# Mutating a minibinder against a Saprospirales SET domain methyltransferase

The target was a SET domain-containing protein-lysine N-methyltransferase from Saprospirales, or possibly one domain of it.

Target sequence: MSLQQAPIFVAYSEVHGKGVFAGRDIEVGEVIEVCPIILFPKDQLADVRKTVLDDYYFDWGEHGEWFAFCMGYGSFYNHSYEPNAEYGMDFDAQTIDFYCIKPIAAGDEILINYNGEADNKEIVWFMK

Starting binder: SIEKMRAVLAENSSKTRDALKKLGLKEGEELLDEAIESADSFDSISRLMGPILYLIYKATKREGDSEAQKEYMALAREALKKAEAAQ

Computed backbone of the complex, before any changes:
């Protein structure tokens, strides 16, 4: 029986640089990683954009007032247009969660689509 | 065949739909409808069921109801597994 999260590890990727890999088989709907975040407000965005960190923040909500850096391995998941995982935002817990959408075999790279499935509709719920 | 997989998913998703309704997860119900009515492969079913499981996980975590989380996620996983077996 696994713990609360699937074991994952960082290794060199055939896709690009380093990537995140499954340490065991991961099934659809399984939460792979729950990543705490560091929030920053809109008035710091210009300063962030002057640094290498410009490539790593997420919009936090739909109103452009907050942004987040994803901790854990959150910045190491590589992109694919045929992903096996997605991420979602838990506004109550203030985490970004990665979860499985296609079966992932032990040793396979976990891949997300940076341009799709990042759905911020839950900020509306949170702000109520 | 995909038609068989969708039929098996439909036949085995009534309790999953009840759970989604009880949790107020209309987006989850819509994704389930899409999987049953429109999915064109097991990959498509899987890509729709993944977010459904995640929505259940979040809603039950927020309510602190670990027993409902275990039960409701198992229902959705079993429906998916039965559809896969019908391939």
């Amino acid at each position: 029986m696994s713990l609360q999260q699937a074991p994952i590890f960082v290794a060199y990727s055939e896709v690009h640089g380093k990537g995140v890999f499954a340490g065991r088989d991961i099934e659809v709907g399984e939460v792979i990683e729950v990543c705490p975040i560091i929030l920053f407000p809109k008035d710091q965005l210009a300063d962030v954009r002057k640094t290498v960190l410009d490539d790593y923040y997420f919009d936090w909500g739909e109103h452009g007032e907050w942004f987040a850096f994803c901790m854990g391995y959150g910045s190491f998941y590589n992109h694919s247009y045929e992903p096996n995982a997605e991420y979602g935002m838990d506004f109550d817990a203030q985490t970004i969660d990665f979860y499985c959408i296609k079966p992932i075999a032990a040793g396979d790279e976990i891949l997300i689509n940076y341009n799709g499935e990042a759905d911020n509709k839950e900020i509306v719920w949170f702000m109520k | 065949s995909i038609e068989k997989m969708r039929a098996v998913l439909a036949e085995n998703s009534s309790k999953t739909r009840d759970a989604l309704k009880k949790l107020g997860l209309k987006e989850g119900e819509e994704l389930l409808d899409e999987a049953i009515e429109s999915a064109d492969s097991f990959d498509s079913i899987s890509r729709l069921m993944g977010p459904i499981l995640y929505l259940i996980y979040k809603a039950t975590k927020r309510e602190g109801d670990s027993e409902a989380q275990k039960e409701y996620m198992a229902l959705a996983r079993e429906a998916l597994k039965k559809a896969e077996a019908a391939q």

Every structure and binding outcome here came from computational prediction, and none was measured.

## 1. Glu27Thr

There was reason to expect that Glu27Thr made binding much weaker. The binder's Glu27, in helix 2, had no stable contact with the target, yet the mutant could not be placed with confidence. The contacts offered no explanation, and the starting design was kept.

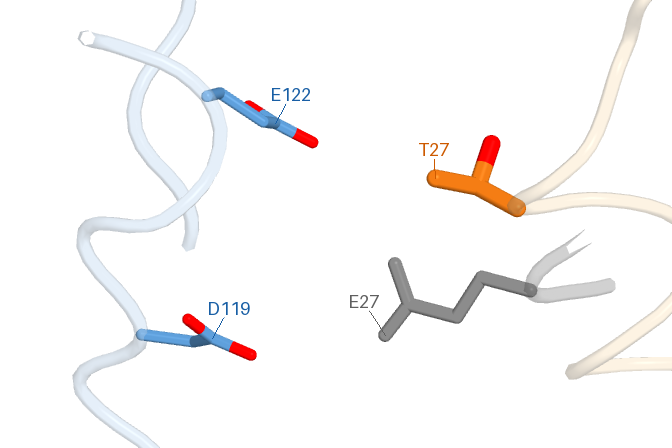
Glu27Thr overlaid on the earlier pose near target Asp119 and Glu122, with the old side chain gray, the new one orange and target residues blue. The close-ups each come from a single predicted structure, whose polar contacts are dashed; only those that persist from model to model count as bonds in the text.

## 2. Pro51Val

Pro51Val, in helix 3, loosened the binder's predicted grip. Proline and valine both rested against the target's Tyr99, but the mutant adopted a different pose. Keeping a nonpolar contact there was apparently not enough to preserve the arrangement.

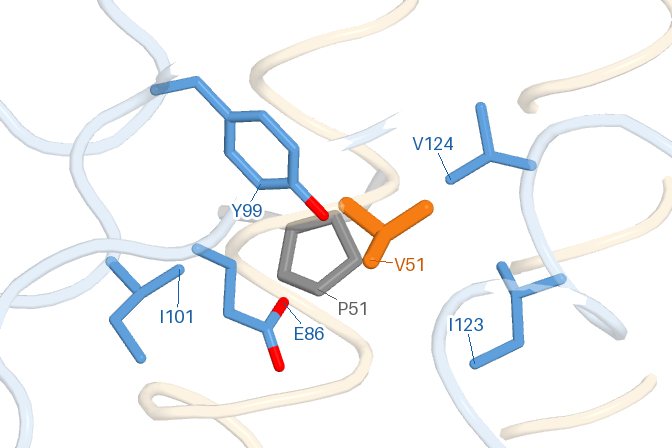
Pro51Val with target Glu86, Tyr99 and Ile101.

## 3. Asp43Lys

With Asp43Lys, the binder was expected to bind less tightly. Asp43, in helix 3, had only grazed the target's Lys102. Lysine formed a salt bridge with target Glu82 but also brought a positive charge close to Lys102, and that repulsion may have outweighed the gain.

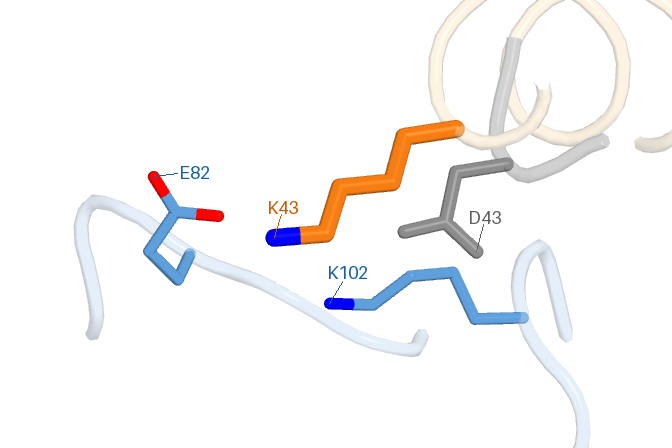
Asp43Lys with target Glu82 and Lys102.

## 4. Leu80Phe

For Leu80Phe, the takeaway was that predicted binding deteriorated. Leu80, in helix 4, lay against the target's Val28, whereas phenylalanine found no lasting contact. The binder's Met49 now met Val28, but its Ser46 lost a hydrogen bond to the backbone of target Ile101. The rigid ring probably fitted poorly and disturbed its surroundings.

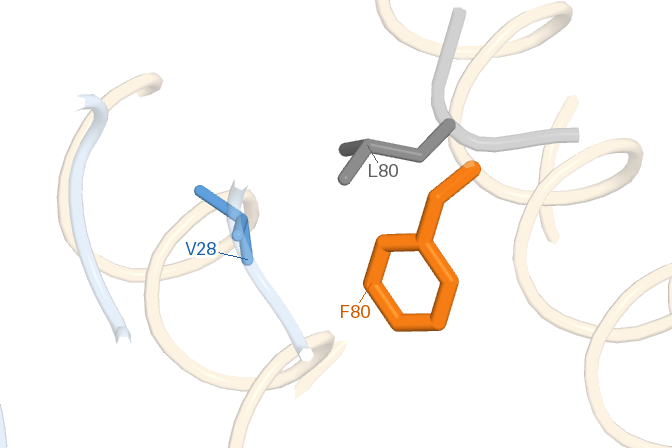
Leu80Phe with target Val28.

## 5. Leu53Met

The prediction for Leu53Met was stronger binding. Both side chains reached from helix 3 to the target's Gly29, and the binder's Tyr54 gained a hydrogen bond to the backbone of target Gly88. Flexible, unbranched methionine may have let the helix settle more comfortably. This mutant became the best design so far.

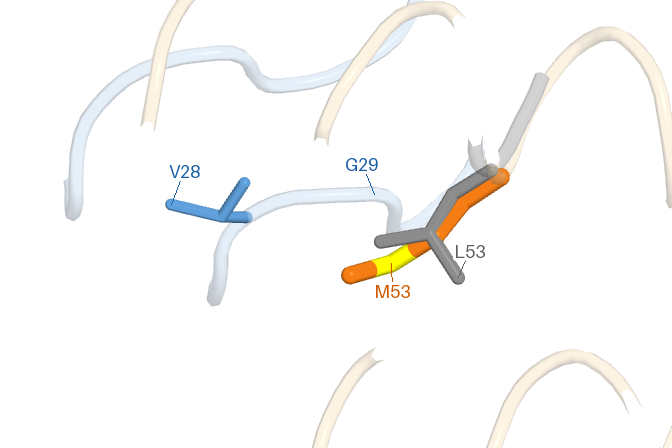
Leu53Met with target Val28 and Gly29.

## 6. Pro51Lys

Adding Pro51Lys tightened the modelled grip. Lysine only brushed the target's Tyr99, where proline had packed, but the binder's Asp43 gained a salt bridge with target Lys102 and its Arg47 came against target Glu86.

Removing a helical proline could not alone explain this, since valine had fared worse. Lysine is a better helix former, and its charge may have suited the nearby acidic residues. It was carried forward with Met53.

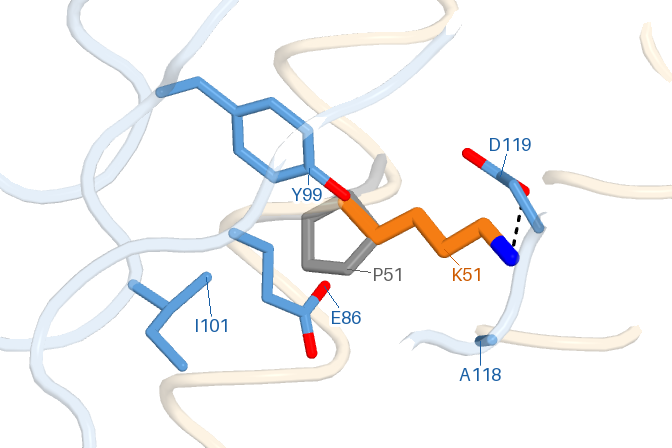
Pro51Lys with target Glu86, Tyr99 and Asp119.

## 7. Ser46Thr

With Ser46Thr, the binder was expected to bind about as tightly as the best design so far. Threonine kept this helix 3 position's hydrogen bond to the backbone of target Ile101. Its extra methyl group seemed tolerated but unhelpful, and serine stayed.

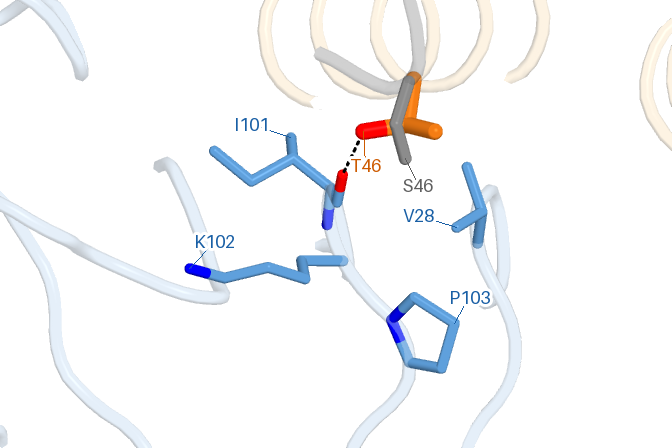
Ser46Thr with target Val28, Ile101 and Lys102.

## 8. Met53Val

Predicted binding deteriorated with Met53Val. In the best design so far, methionine spanned the target's Val28 and Gly29, while valine touched only Gly29. The shorter side chain probably lacked the reach to cover this loop.

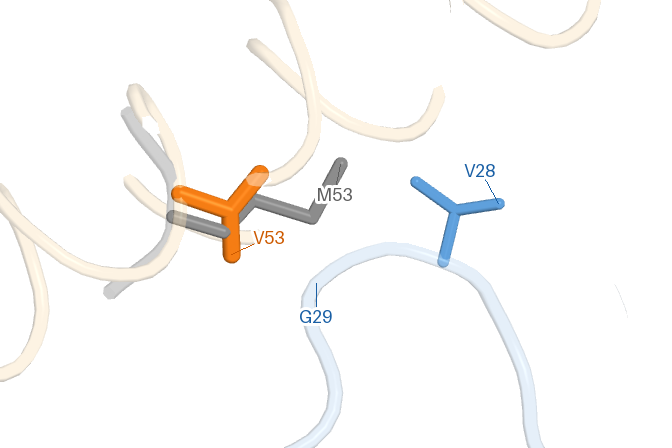
Met53Val with target Val28 and Gly29.

## 9. Arg47Asn

There was reason to expect weaker binding from Arg47Asn. Arginine, in helix 3, had lain against the target's Glu86 and Ile101. Asparagine kept Ile101 and met Ala118 but lost Glu86, while the binder's Asp43 packed against target Lys102. A short polar amide was perhaps a poor partner for the nonpolar Ile101 and Ala118.

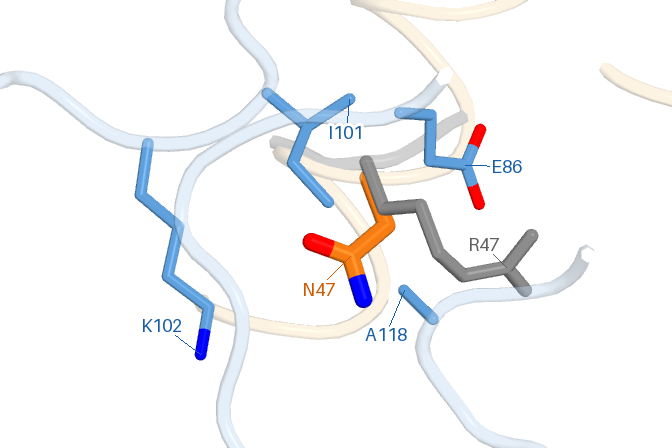
Arg47Asn with target Glu86, Ile101 and Ala118.

## 10. Glu63Ala

Glu63Ala strengthened the binder's predicted hold. Neither residue at this helix 3 position touched the target consistently, so direct contacts did not explain the gain. Shedding a negative charge might have helped against an acidic target, though that was conjecture. Ala63 joined Lys51 and Met53 in the best design so far.

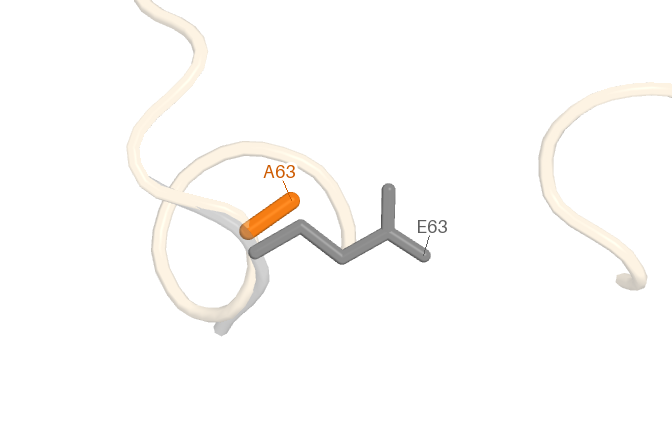
Glu63Ala, with no target residue close enough to be drawn.

## 11. Arg47Val

With Arg47Val, the binder was expected to hold on about as tightly. By now Arg47 contacted the target's Ile101 and Ala118 and formed salt bridges with Glu86 and Asp119. Valine kept only the nonpolar contacts, but the binder's Lys51 left target Tyr99 to pair with Glu86, and its Asp43 packed against target Lys102.

That compensation, plus a greasier side chain, may explain why valine was tolerated where asparagine was not, although their backgrounds differed. Arginine stayed.

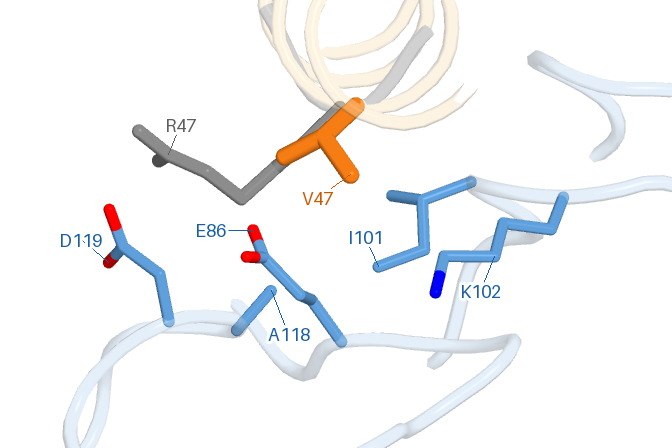
Arg47Val with target Glu86, Ile101, Ala118 and Asp119.

## 12. Ser46Val

The takeaway for Ser46Val was a sharp fall in predicted binding. Valine could not make serine's hydrogen bond to the backbone of target Ile101. It leaned on target Val28 instead, and the binder's Met53 lost its contact there. Since similarly shaped threonine had been tolerated, the missing hydroxyl was the likeliest cause.

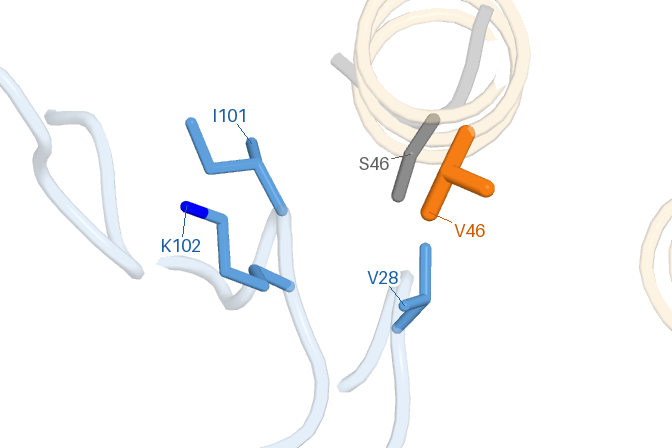
Ser46Val with target Val28, Ile101 and Lys102.

## 13. Gly50Ala

Gly50Ala seemed likely to make binding neither stronger nor weaker. Glycine, in helix 3, had skimmed the target's Val28, Gly29, Tyr99 and Cys100, whereas alanine sat against Tyr99 and Ile101. The binder's Tyr54 gained a hydrogen bond to the backbone of target Gly88, but its Lys51 lost Tyr99. These changes may have cancelled out, and glycine remained.

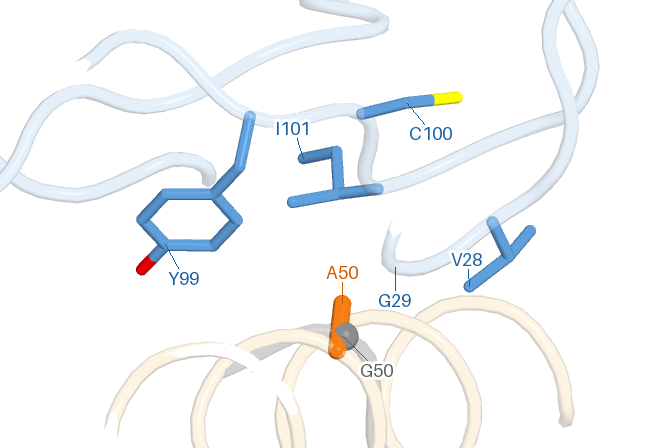
Gly50Ala with target Val28, Gly29, Tyr99, Cys100 and Ile101.

## 14. Leu80Met

Leu80Met left the modelled grip much as it was. Methionine preserved leucine's contact with the target's Val28, as phenylalanine had not, suggesting a preference for an aliphatic side chain. Leucine was retained.

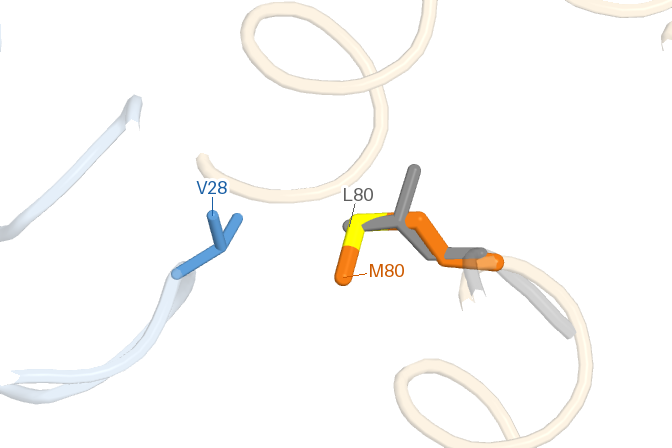
Leu80Met with target Val28.

## 15. Tyr57Arg

With Tyr57Arg, the binder was expected to bind far less tightly. Arginine still reached from helix 3 to the target's Val31, as tyrosine had. However, the binder's Lys58 lost its hydrogen bond to the backbone of target Met89, and its Lys61 lost a salt bridge with target Asp90. The ring may have steadied this stretch in a way that a flexible cation beside two lysines could not.

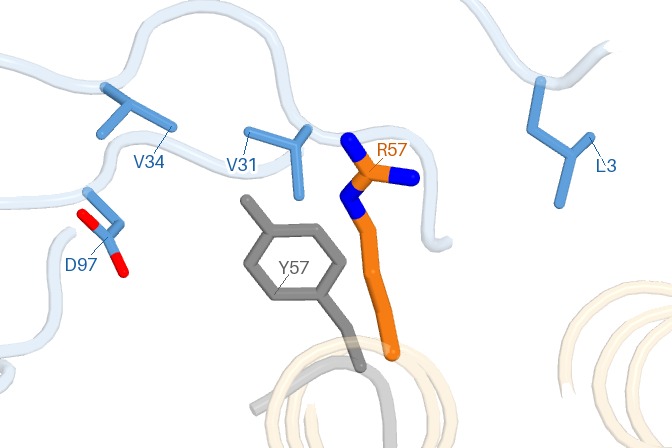
Tyr57Arg with target Val31, Val34 and Asp97.

## 16. Lys58Ile

Predicted binding held roughly steady with Lys58Ile. Isoleucine kept this helix 3 position's contact with target Asp90 but gave up the hydrogen bond to the Met89 backbone, and the binder's Lys51 slipped off target Tyr99. That hydrogen bond thus looked dispensable, though lysine stayed.

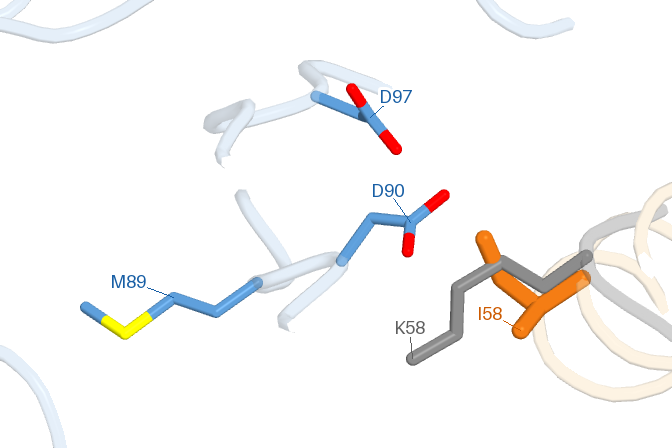
Lys58Ile with target Met89, Asp90 and Asp97.

## 17. Arg77Lys

There was little reason to expect Arg77Lys to change binding. Arginine, in helix 4, had lain along the target's Glu27, formed a salt bridge with it and hydrogen-bonded to the Val28 backbone. Lysine kept only the salt bridge, while the binder's Tyr54 gained a hydrogen bond to the backbone of target Gly88. A positive charge appeared sufficient, and the mutation was not adopted.

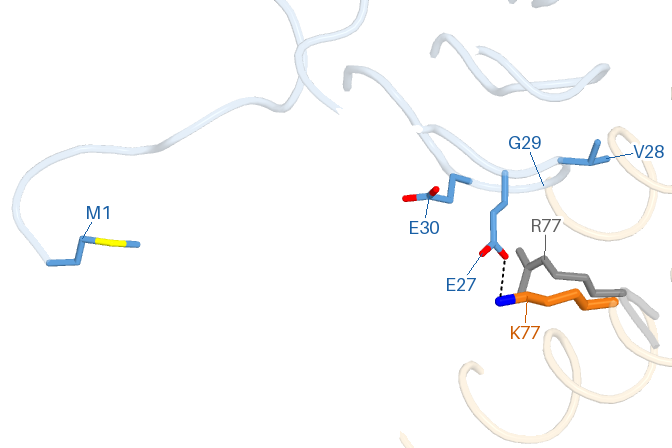
Arg77Lys with target Glu27 and Val28.

## What the target wanted from a binder

The best design overall carried Pro51Lys, Leu53Met and Glu63Ala. It was predicted to bind far better than the start, with a confidently modelled interface.

Final binder: SIEKMRAVLAENSSKTRDALKKLGLKEGEELLDEAIESADSFDSISRLMGKIMYLIYKATKRAGDSEAQKEYMALAREALKKAEAAQ

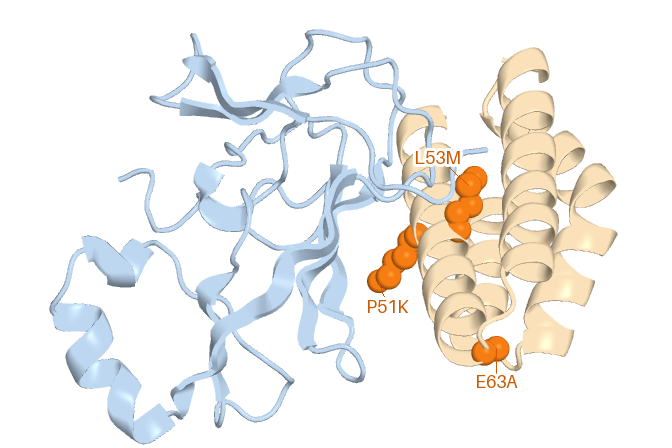
The final complex, with the target pale blue, the binder pale orange and side chains that differ from the start as orange spheres.

Helix 3 carried most of the interface, supported by helix 4. The predictions favored a small hydroxyl side chain at binder position 46 for the target's Ile101 backbone, methionine at 53 across Val28 and Gly29, tyrosine at 57 against Val31, and leucine or methionine at 80 against Val28. The binder's Tyr54 contacted target Gly88, Asp97 and Tyr99, but was never mutated.

Around these, the predictions favored complementary charge: the binder's Asp43 opposite target Lys102, Arg47 or Lys51 paired with Glu86, and arginine or lysine at 77 opposite Glu27. Binder Lys61 and Arg62, also untested, paired with target Asp90 and Asp92. Position 47 tolerated valine, 50 alanine and 58 isoleucine.

The predictions disfavored valine at binder positions 46, 51 and 53, lysine at 43, asparagine at 47, arginine at 57 and phenylalanine at 80. Away from steady contacts, they preferred alanine to glutamate at 63 and glutamate to threonine at 27, for reasons that remained unclear.